# Editing a minibinder against the ferric uptake regulation protein

Target, the bacterial ferric uptake regulation protein: MCDRCDYEHLLNRAGLDVTDNRVRVLEVVGNNNYPLSAGDIYQTLERTCSINRVTVYRILDLLVSRGLVDRISTGGRAFYYGMAPNENHRPHPHFYCKRCGQMDCLTPESLNVNSDTLRKTFPGRIDKVEIRVDGLCKNCMK

Starting binder, 67 residues: QQLQQLLQQFGSEDEIYEYMLGLSIAEFEKFAARMKKALAGSKDKKFKEDFALMKDYVRIKKERAAQ

Backbone model:
Amino acid sequence: MCDRCDYEHLLNRAGLDVTDNRVRVLEVVGNNNYPLSAGDIYQTLERTCSINRVTVYRILDLLVSRGLVDRISTGGRAFYYGMAPNENHRPHPHFYCKRCGQMDCLTPESLNVNSDTLRKTFPGRIDKVEIRVDGLCKNCMK
Amino acid sequence: QQLQQLLQQFGSEDEIYEYMLGLSIAEFEKFAARMKKALAGSKDKKFKEDFALMKDYVRIKKERAAQ
Repeated sequence: MCDRCDYEHLLNRAGLDVTDNRVRVLEVVGNNNYPLSAGDIYQTLERTCSINRVTVYRILDLLVSRGLVDRISTGGRAFYYGMAPNENHRPHPHFYCKRCGQMDCLTPESLNVNSDTLRKTFPGRIDKVEIRVDGLCKNCMK
Repeated sequence: QQLQQLLQQFGSEDEIYEYMLGLSIAEFEKFAARMKKALAGSKDKKFKEDFALMKDYVRIKKERAAQ
């Protein structure tokens, strides 16, 4: 299955019209092995097409609102963007380096969090559980 | 110097824009005015253009959230 067809189907299932810019943003986010800042996404796209920063932010807002992309907190002022869970992308923890700001995806098996008890005892609706591990990456430990 | 001092608290342009998104409308307008003044002497055309567009985007988003 080609990458472009996969992203078009994700957009369609979310009730969104397929546009070149929406596919391009999804491709950048989805083809990376780690979350990216909005600036990183913009700089990557700017190399290959005419797009402005506002358009990237508007598309990211849309994709987050429709559950296709996760907006991942660093605990500070910056946010990173990664693919939301789907049939080809399981929920997983993220690591954040507090010194350089690098964010990595951790495997789902690396940290076990049992939310079943919370769902049984908490009277509200839980839409998402997000796990962030803060520390120093191997490069910043030197 | 005034622009550099203002930007010291931000590690990237994205941090500036996320900071603006988190402000009250009144605080946002004050910050935007400070940035406009500080940017007036800047030679960085791309940053000035991006900031102007992002400022308008943030303003519209805050106005819609207030509805």

The site centres on a target helix bearing the charged R53, R58 and D61 and the more hydrophobic V54 and Y57, with R71 on a nearby strand. The binder meets it mainly through helices 2 and 4. Both chains have a Y57.

All structures and outcomes here are computed from modelled interfaces, not measured.

## 1. E15K+E18Q+Y57G

The binder's E15 rests against target R77 and A78, its E18 pairs with target R71, and its Y57 lies along the central target helix. What does E15K+E18Q+Y57G do?

The candidate ranks lower than the start and cannot be placed reliably. Losing acids near target arginines could hurt, as could losing the ring, but the effects are not separated.

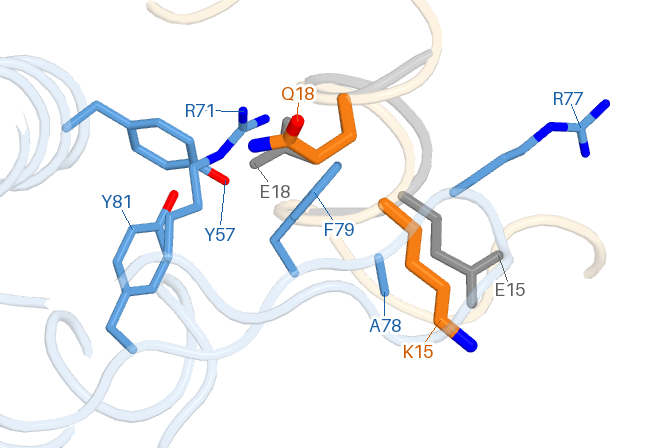
E18Q and E15K, with old side chains gray and new ones orange, beside target R71, R77, A78 and F79 in blue. Only one of the repeated predictions is pictured each time, with dashes for its possible hydrogen bonds; the text counts only contacts that most of the models share.

## 2. D14E+K61A

Binder D14 hydrogen-bonds to target S37, G39 and Y57 and pairs with R53, while binder K61 pairs with target D61. How does D14E+K61A fare?

It is expected to hurt, and its placement is uncertain. The longer glutamate may misfit the hydrogen bonds, and alanine cannot form a salt bridge.

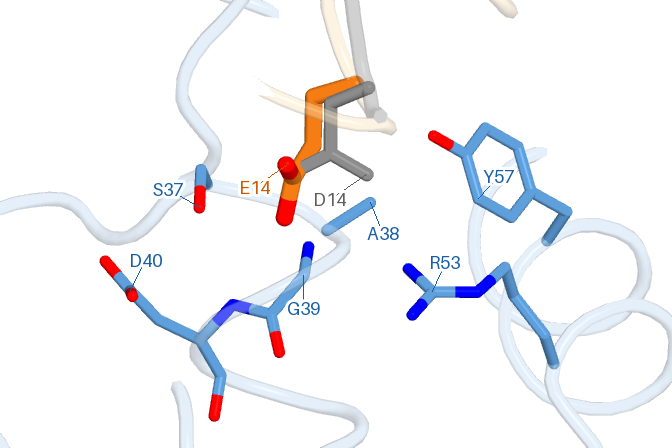
D14E near target S37, G39, R53 and Y57.

## 3. D14H+L53W+K61N

Binder D14 and K61 form those salt bridges, while binder L53 grazes target N52 and V54. What follows from D14H+L53W+K61N?

The result is a predicted loss, with no dependable binding mode. Missing charges or the bulk of tryptophan may be responsible.

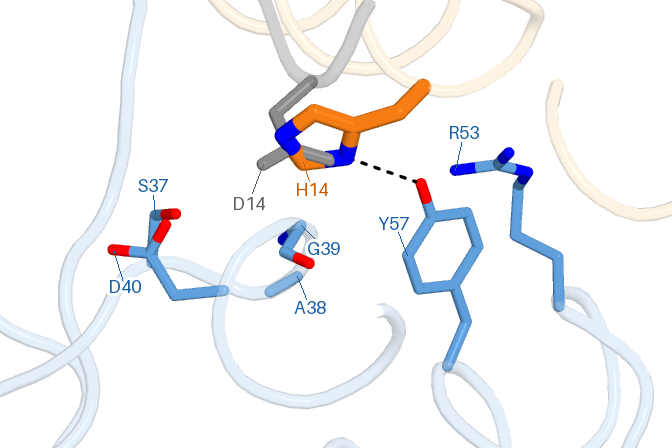
D14H near target S37, G39, R53 and Y57.

## 4. Y57K

On helix 4, binder Y57 lies against target V54, Y57 and R58 and hydrogen-bonds to D61. What happens with Y57K?

The candidate ranks lower and finds no clear position. Lysine could in principle pair with target D61, so the loss suggests that the broad ring matters.

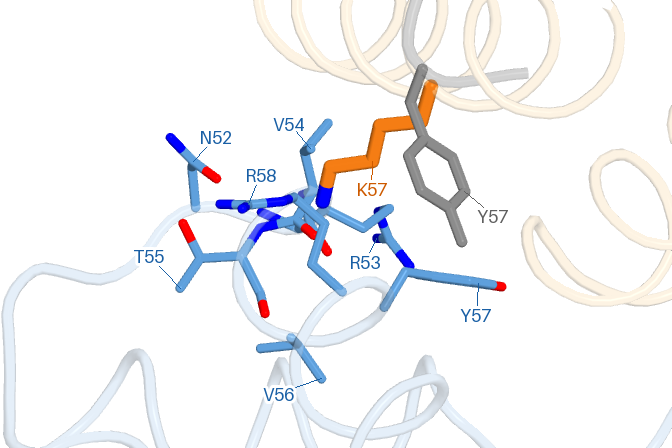
Y57K beside target V54, Y57 and R58.

## 5. L53V+Y57N

Binder L53 sits at the edge of target V54, a turn from the well-packed binder Y57. How does L53V+Y57N compare?

The modelled interface deteriorates, leaving the new contacts uncertain. Asparagine can hydrogen-bond but, like glycine and lysine, probably cannot replace an aromatic surface. Valine's share is unknown.

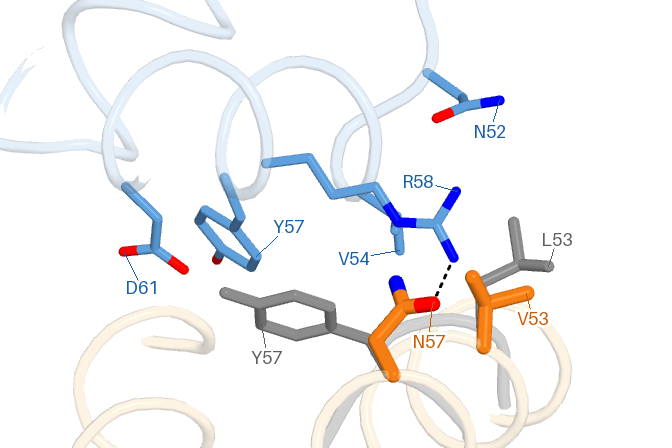
Y57N and L53V near target N52, V54, Y57 and D61.

## 6. F10Q+E13Q+Y57N

Binder F10 leans on target R77, binder E13 pairs with target R53, and binder Y57 covers the central helix. Where does F10Q+E13Q+Y57N rank?

It ranks lower, without a trustworthy placement, so the start remains the current lead. This fits the other replacements of binder Y57, although either glutamine may contribute.

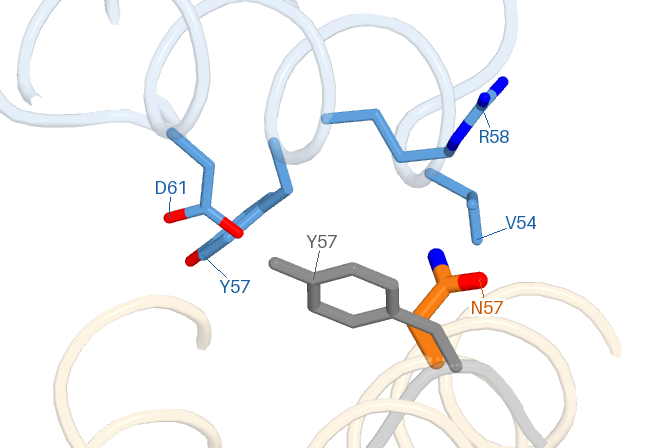
Y57N facing target V54, Y57, R58 and D61.

## 7. E13K

Binder E13, on helix 2, forms a salt bridge with target R53. What does the charge reversal E13K bring?

It brings a large predicted gain and becomes the current lead. Binder K13 sits near the like-charged target R53, which does not explain the result. Elsewhere, binder L53 settles against target V54 and binder Y57 against target D61, while binder D14 gives up hydrogen bonds to target S37 and G39. A shift in seating may be the benefit.

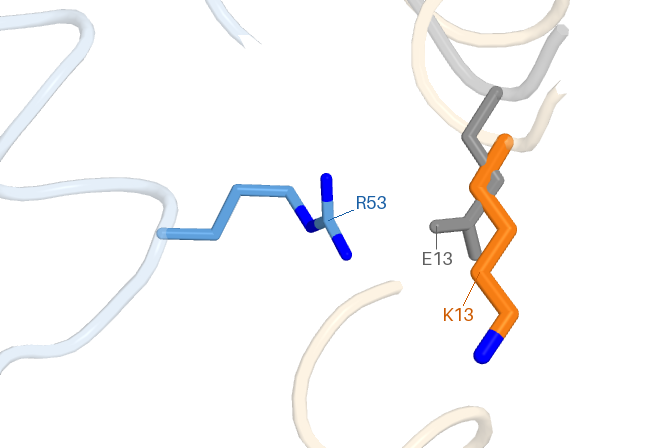
E13K beside target R53.

## 8. Y17F

In the current lead, binder Y17 on helix 2 rests on target R53. What happens when Y17F removes its hydroxyl?

The candidate ranks far lower. Binder F17 touches target R53 and Y57, but binder M54 loses its packing with target R53, and binder Y57 its packing with target Y57 and D61. In this background, the edit may loosen helix 4.

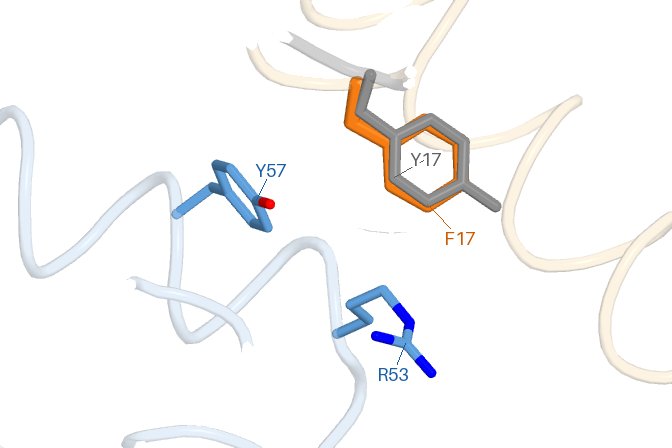
Y17F beside target R53 and Y57.

## 9. K13E+L21Y

Binder K13 lies near target R53, and binder L21 on helix 2 makes no lasting target contact. How does K13E+L21Y fare?

It is expected to hurt greatly, and no reliable arrangement emerges. Undoing E13K may account for this, but the tyrosine's effect is not isolated.

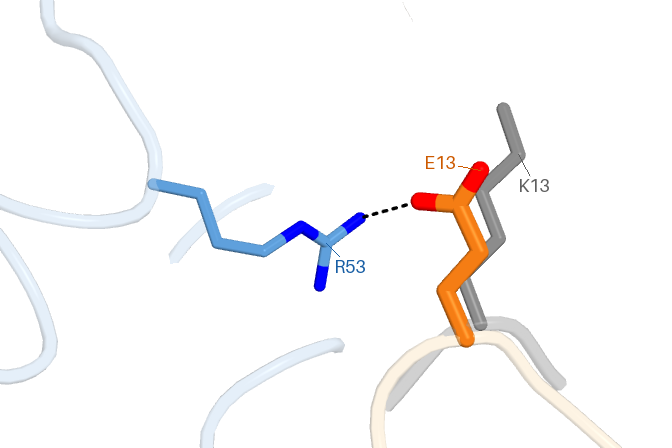
K13E beside target R53.

## 10. K13E+Y17F+L21Y

Binder K13 and Y17 sit by target R53, while binder L21 has no steady partner on the target. What does K13E+Y17F+L21Y do?

The modelled interface improves, and all three edits enter the current lead. Binder Y21 lies against target Y57 and D61 and hydrogen-bonds to D61 and R71, a double role that suits a ring tipped with a hydroxyl. Binder F17 stays on target R53, which binder E13 only brushes.

Only Y17F separates this candidate from the previous one, so an edit that hurts alone helps here. Perhaps removing that hydroxyl lets helix 2 seat its new tyrosine.

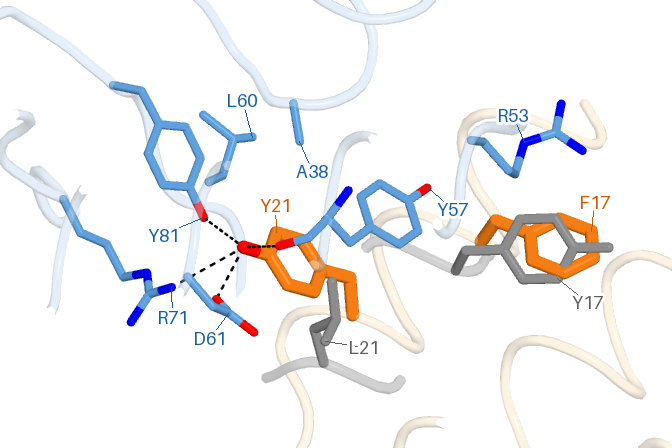
L21Y and Y17F near target R53, Y57, D61 and R71.

## 11. F17M+M54I

Binder F17 contacts target R53, and binder M54 on helix 4 nestles against target V54 and Y57. What comes of F17M+M54I?

A large predicted loss follows, with the binding mode unresolved. Both replacements are hydrophobic, so shape probably matters: methionine lacks a flat face, and isoleucine branches close to the backbone.

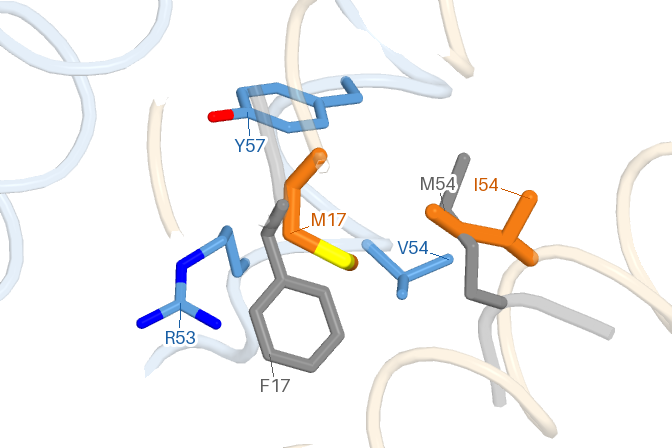
F17M and M54I near target R53, V54 and Y57.

## 12. L23Y+D50Q+M54W

Binder loop residue L23 skims target R77, binder D50 pairs with target R53, and binder M54 meets target V54 and Y57. Where does L23Y+D50Q+M54W rank?

It ranks far lower and cannot be positioned with confidence. Glutamine forfeits the salt bridge, and tryptophan may crowd the centre, though no single edit can be blamed.

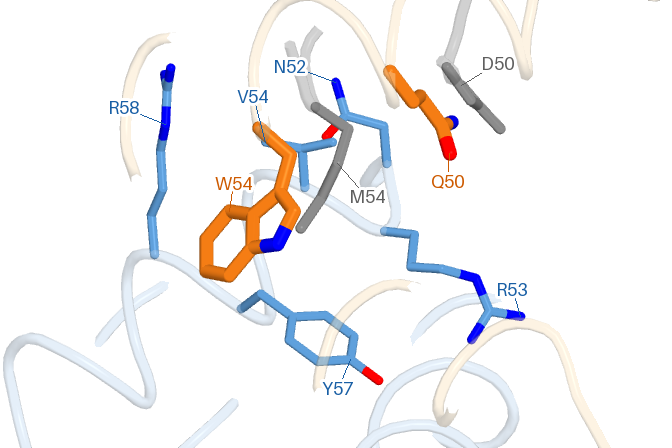
M54W and D50Q near target R53, V54 and Y57.

## 13. I25L+V58L

Binder I25 on helix 3 and V58 on helix 4 make no sustained contact with the target. What is the effect of I25L+V58L?

The pair is expected to help and joins the current lead. Neither leucine steadily touches the target, so the contacts offer no explanation. Leucine favors helices more than isoleucine or valine does, which may steady the binder's fold.

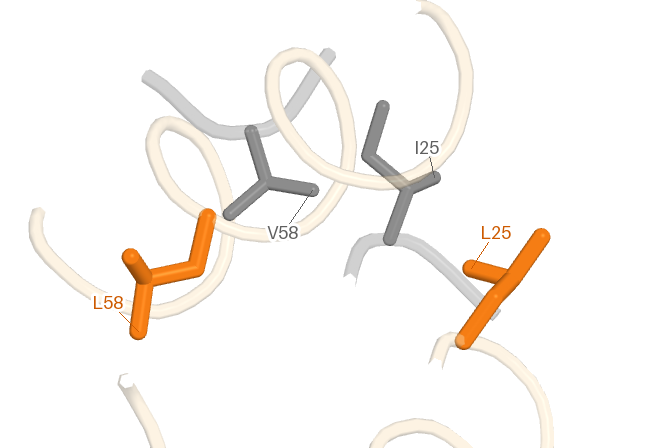
I25L and V58L, with no target residue close enough to draw.

## 14. D14N+F17T+Y21L

Binder D14 now engages target G39, Q43 and R53, binder F17 rests on that arginine, and binder Y21 spans target Y57, D61, R71 and F79. How does D14N+F17T+Y21L compare?

The modelled interface deteriorates sharply, leaving no credible placement. Stripping a charge and both rings probably removes much of helix 2's hold.

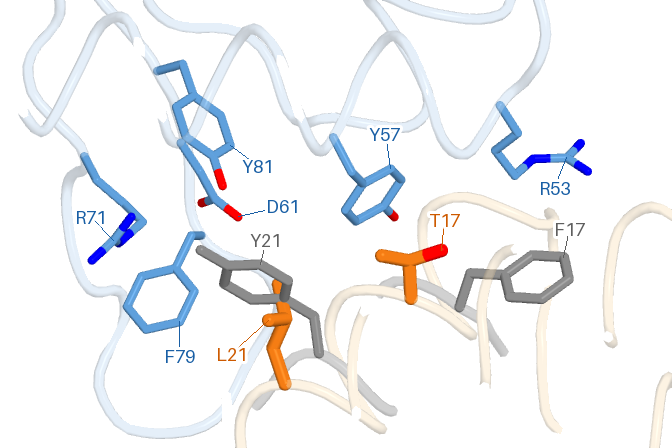
Y21L and F17T near target R53, Y57, D61 and R71.

## 15. I60S

Binder I60, on helix 4, has no consistent target contact. What does I60S change?

It causes a large predicted loss, although serine also stays off the target. Helix 2 contacts shift toward target Y57, and hydrogen bonds to target Q43 and S37 disappear. A small polar residue may weaken the internal packing that aligns the binder's helices.

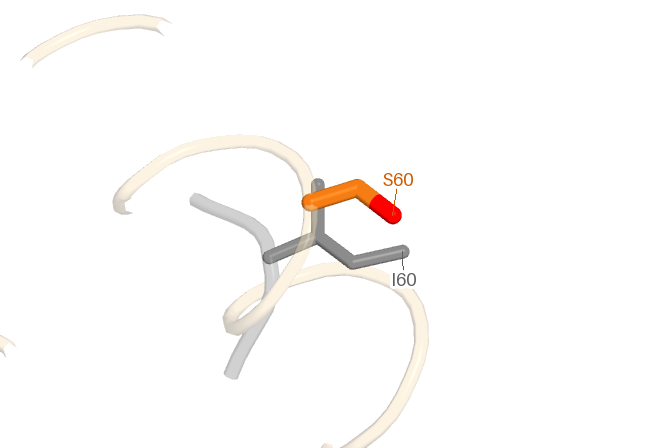
I60S, with no target residue near enough to show.

## 16. Y21K

Binder Y21 fits against target Y57 and F79 and hydrogen-bonds to D61 and R71. How does Y21K fare?

The candidate ranks far lower, and its contacts cannot be assigned reliably. Lysine might suit target D61, but it lacks the ring and probably repels target R71.

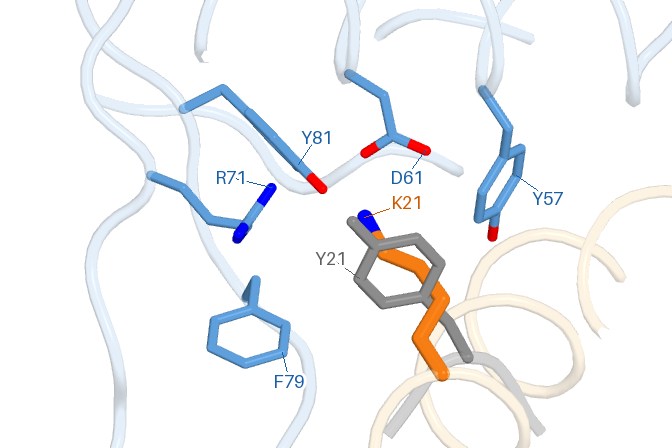
Y21K near target Y57, D61, R71 and F79.

## The final design and what the target wants

Candidate 13 is the overall best. It carries Y17F+L21Y+I25L+V58L relative to the start, ranks far higher, and has a confidently predicted interface.

Final sequence: QQLQQLLQQFGSEDEIFEYMYGLSLAEFEKFAARMKKALAGSKDKKFKEDFALMKDYLRIKKERAAQ

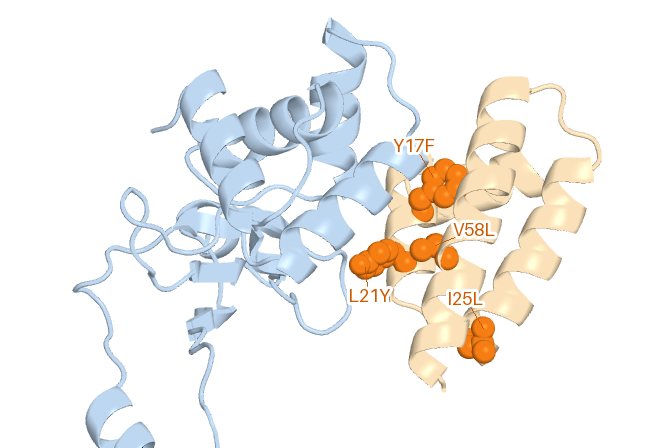
The final complex, with the target pale blue, the binder pale orange and the side chains of Y17F+L21Y+I25L+V58L as orange spheres.

The predictions favor tyrosines at binder positions 21 and 57, whose rings meet target Y57 while hydrogen-bonding to target D61. Lysine at either position is a predicted loss. Binder M54 supplies flexible hydrophobic packing, and the binder acids D14 and D50 pair with target R53, although these positions are tested only in combinations.

Binder positions 13 and 17 depend on context. K13 and Y17 are favored alongside L21, whereas F17 is favored alongside E13 and Y21. Away from the interface, the predictions prefer the binder's L25 and L58 as a pair, and a hydrophobic I60 over serine. They argue against removing the interface rings and, less certainly, against neutralizing binder D14 or D50 or putting a branched or bulky residue at binder position 54.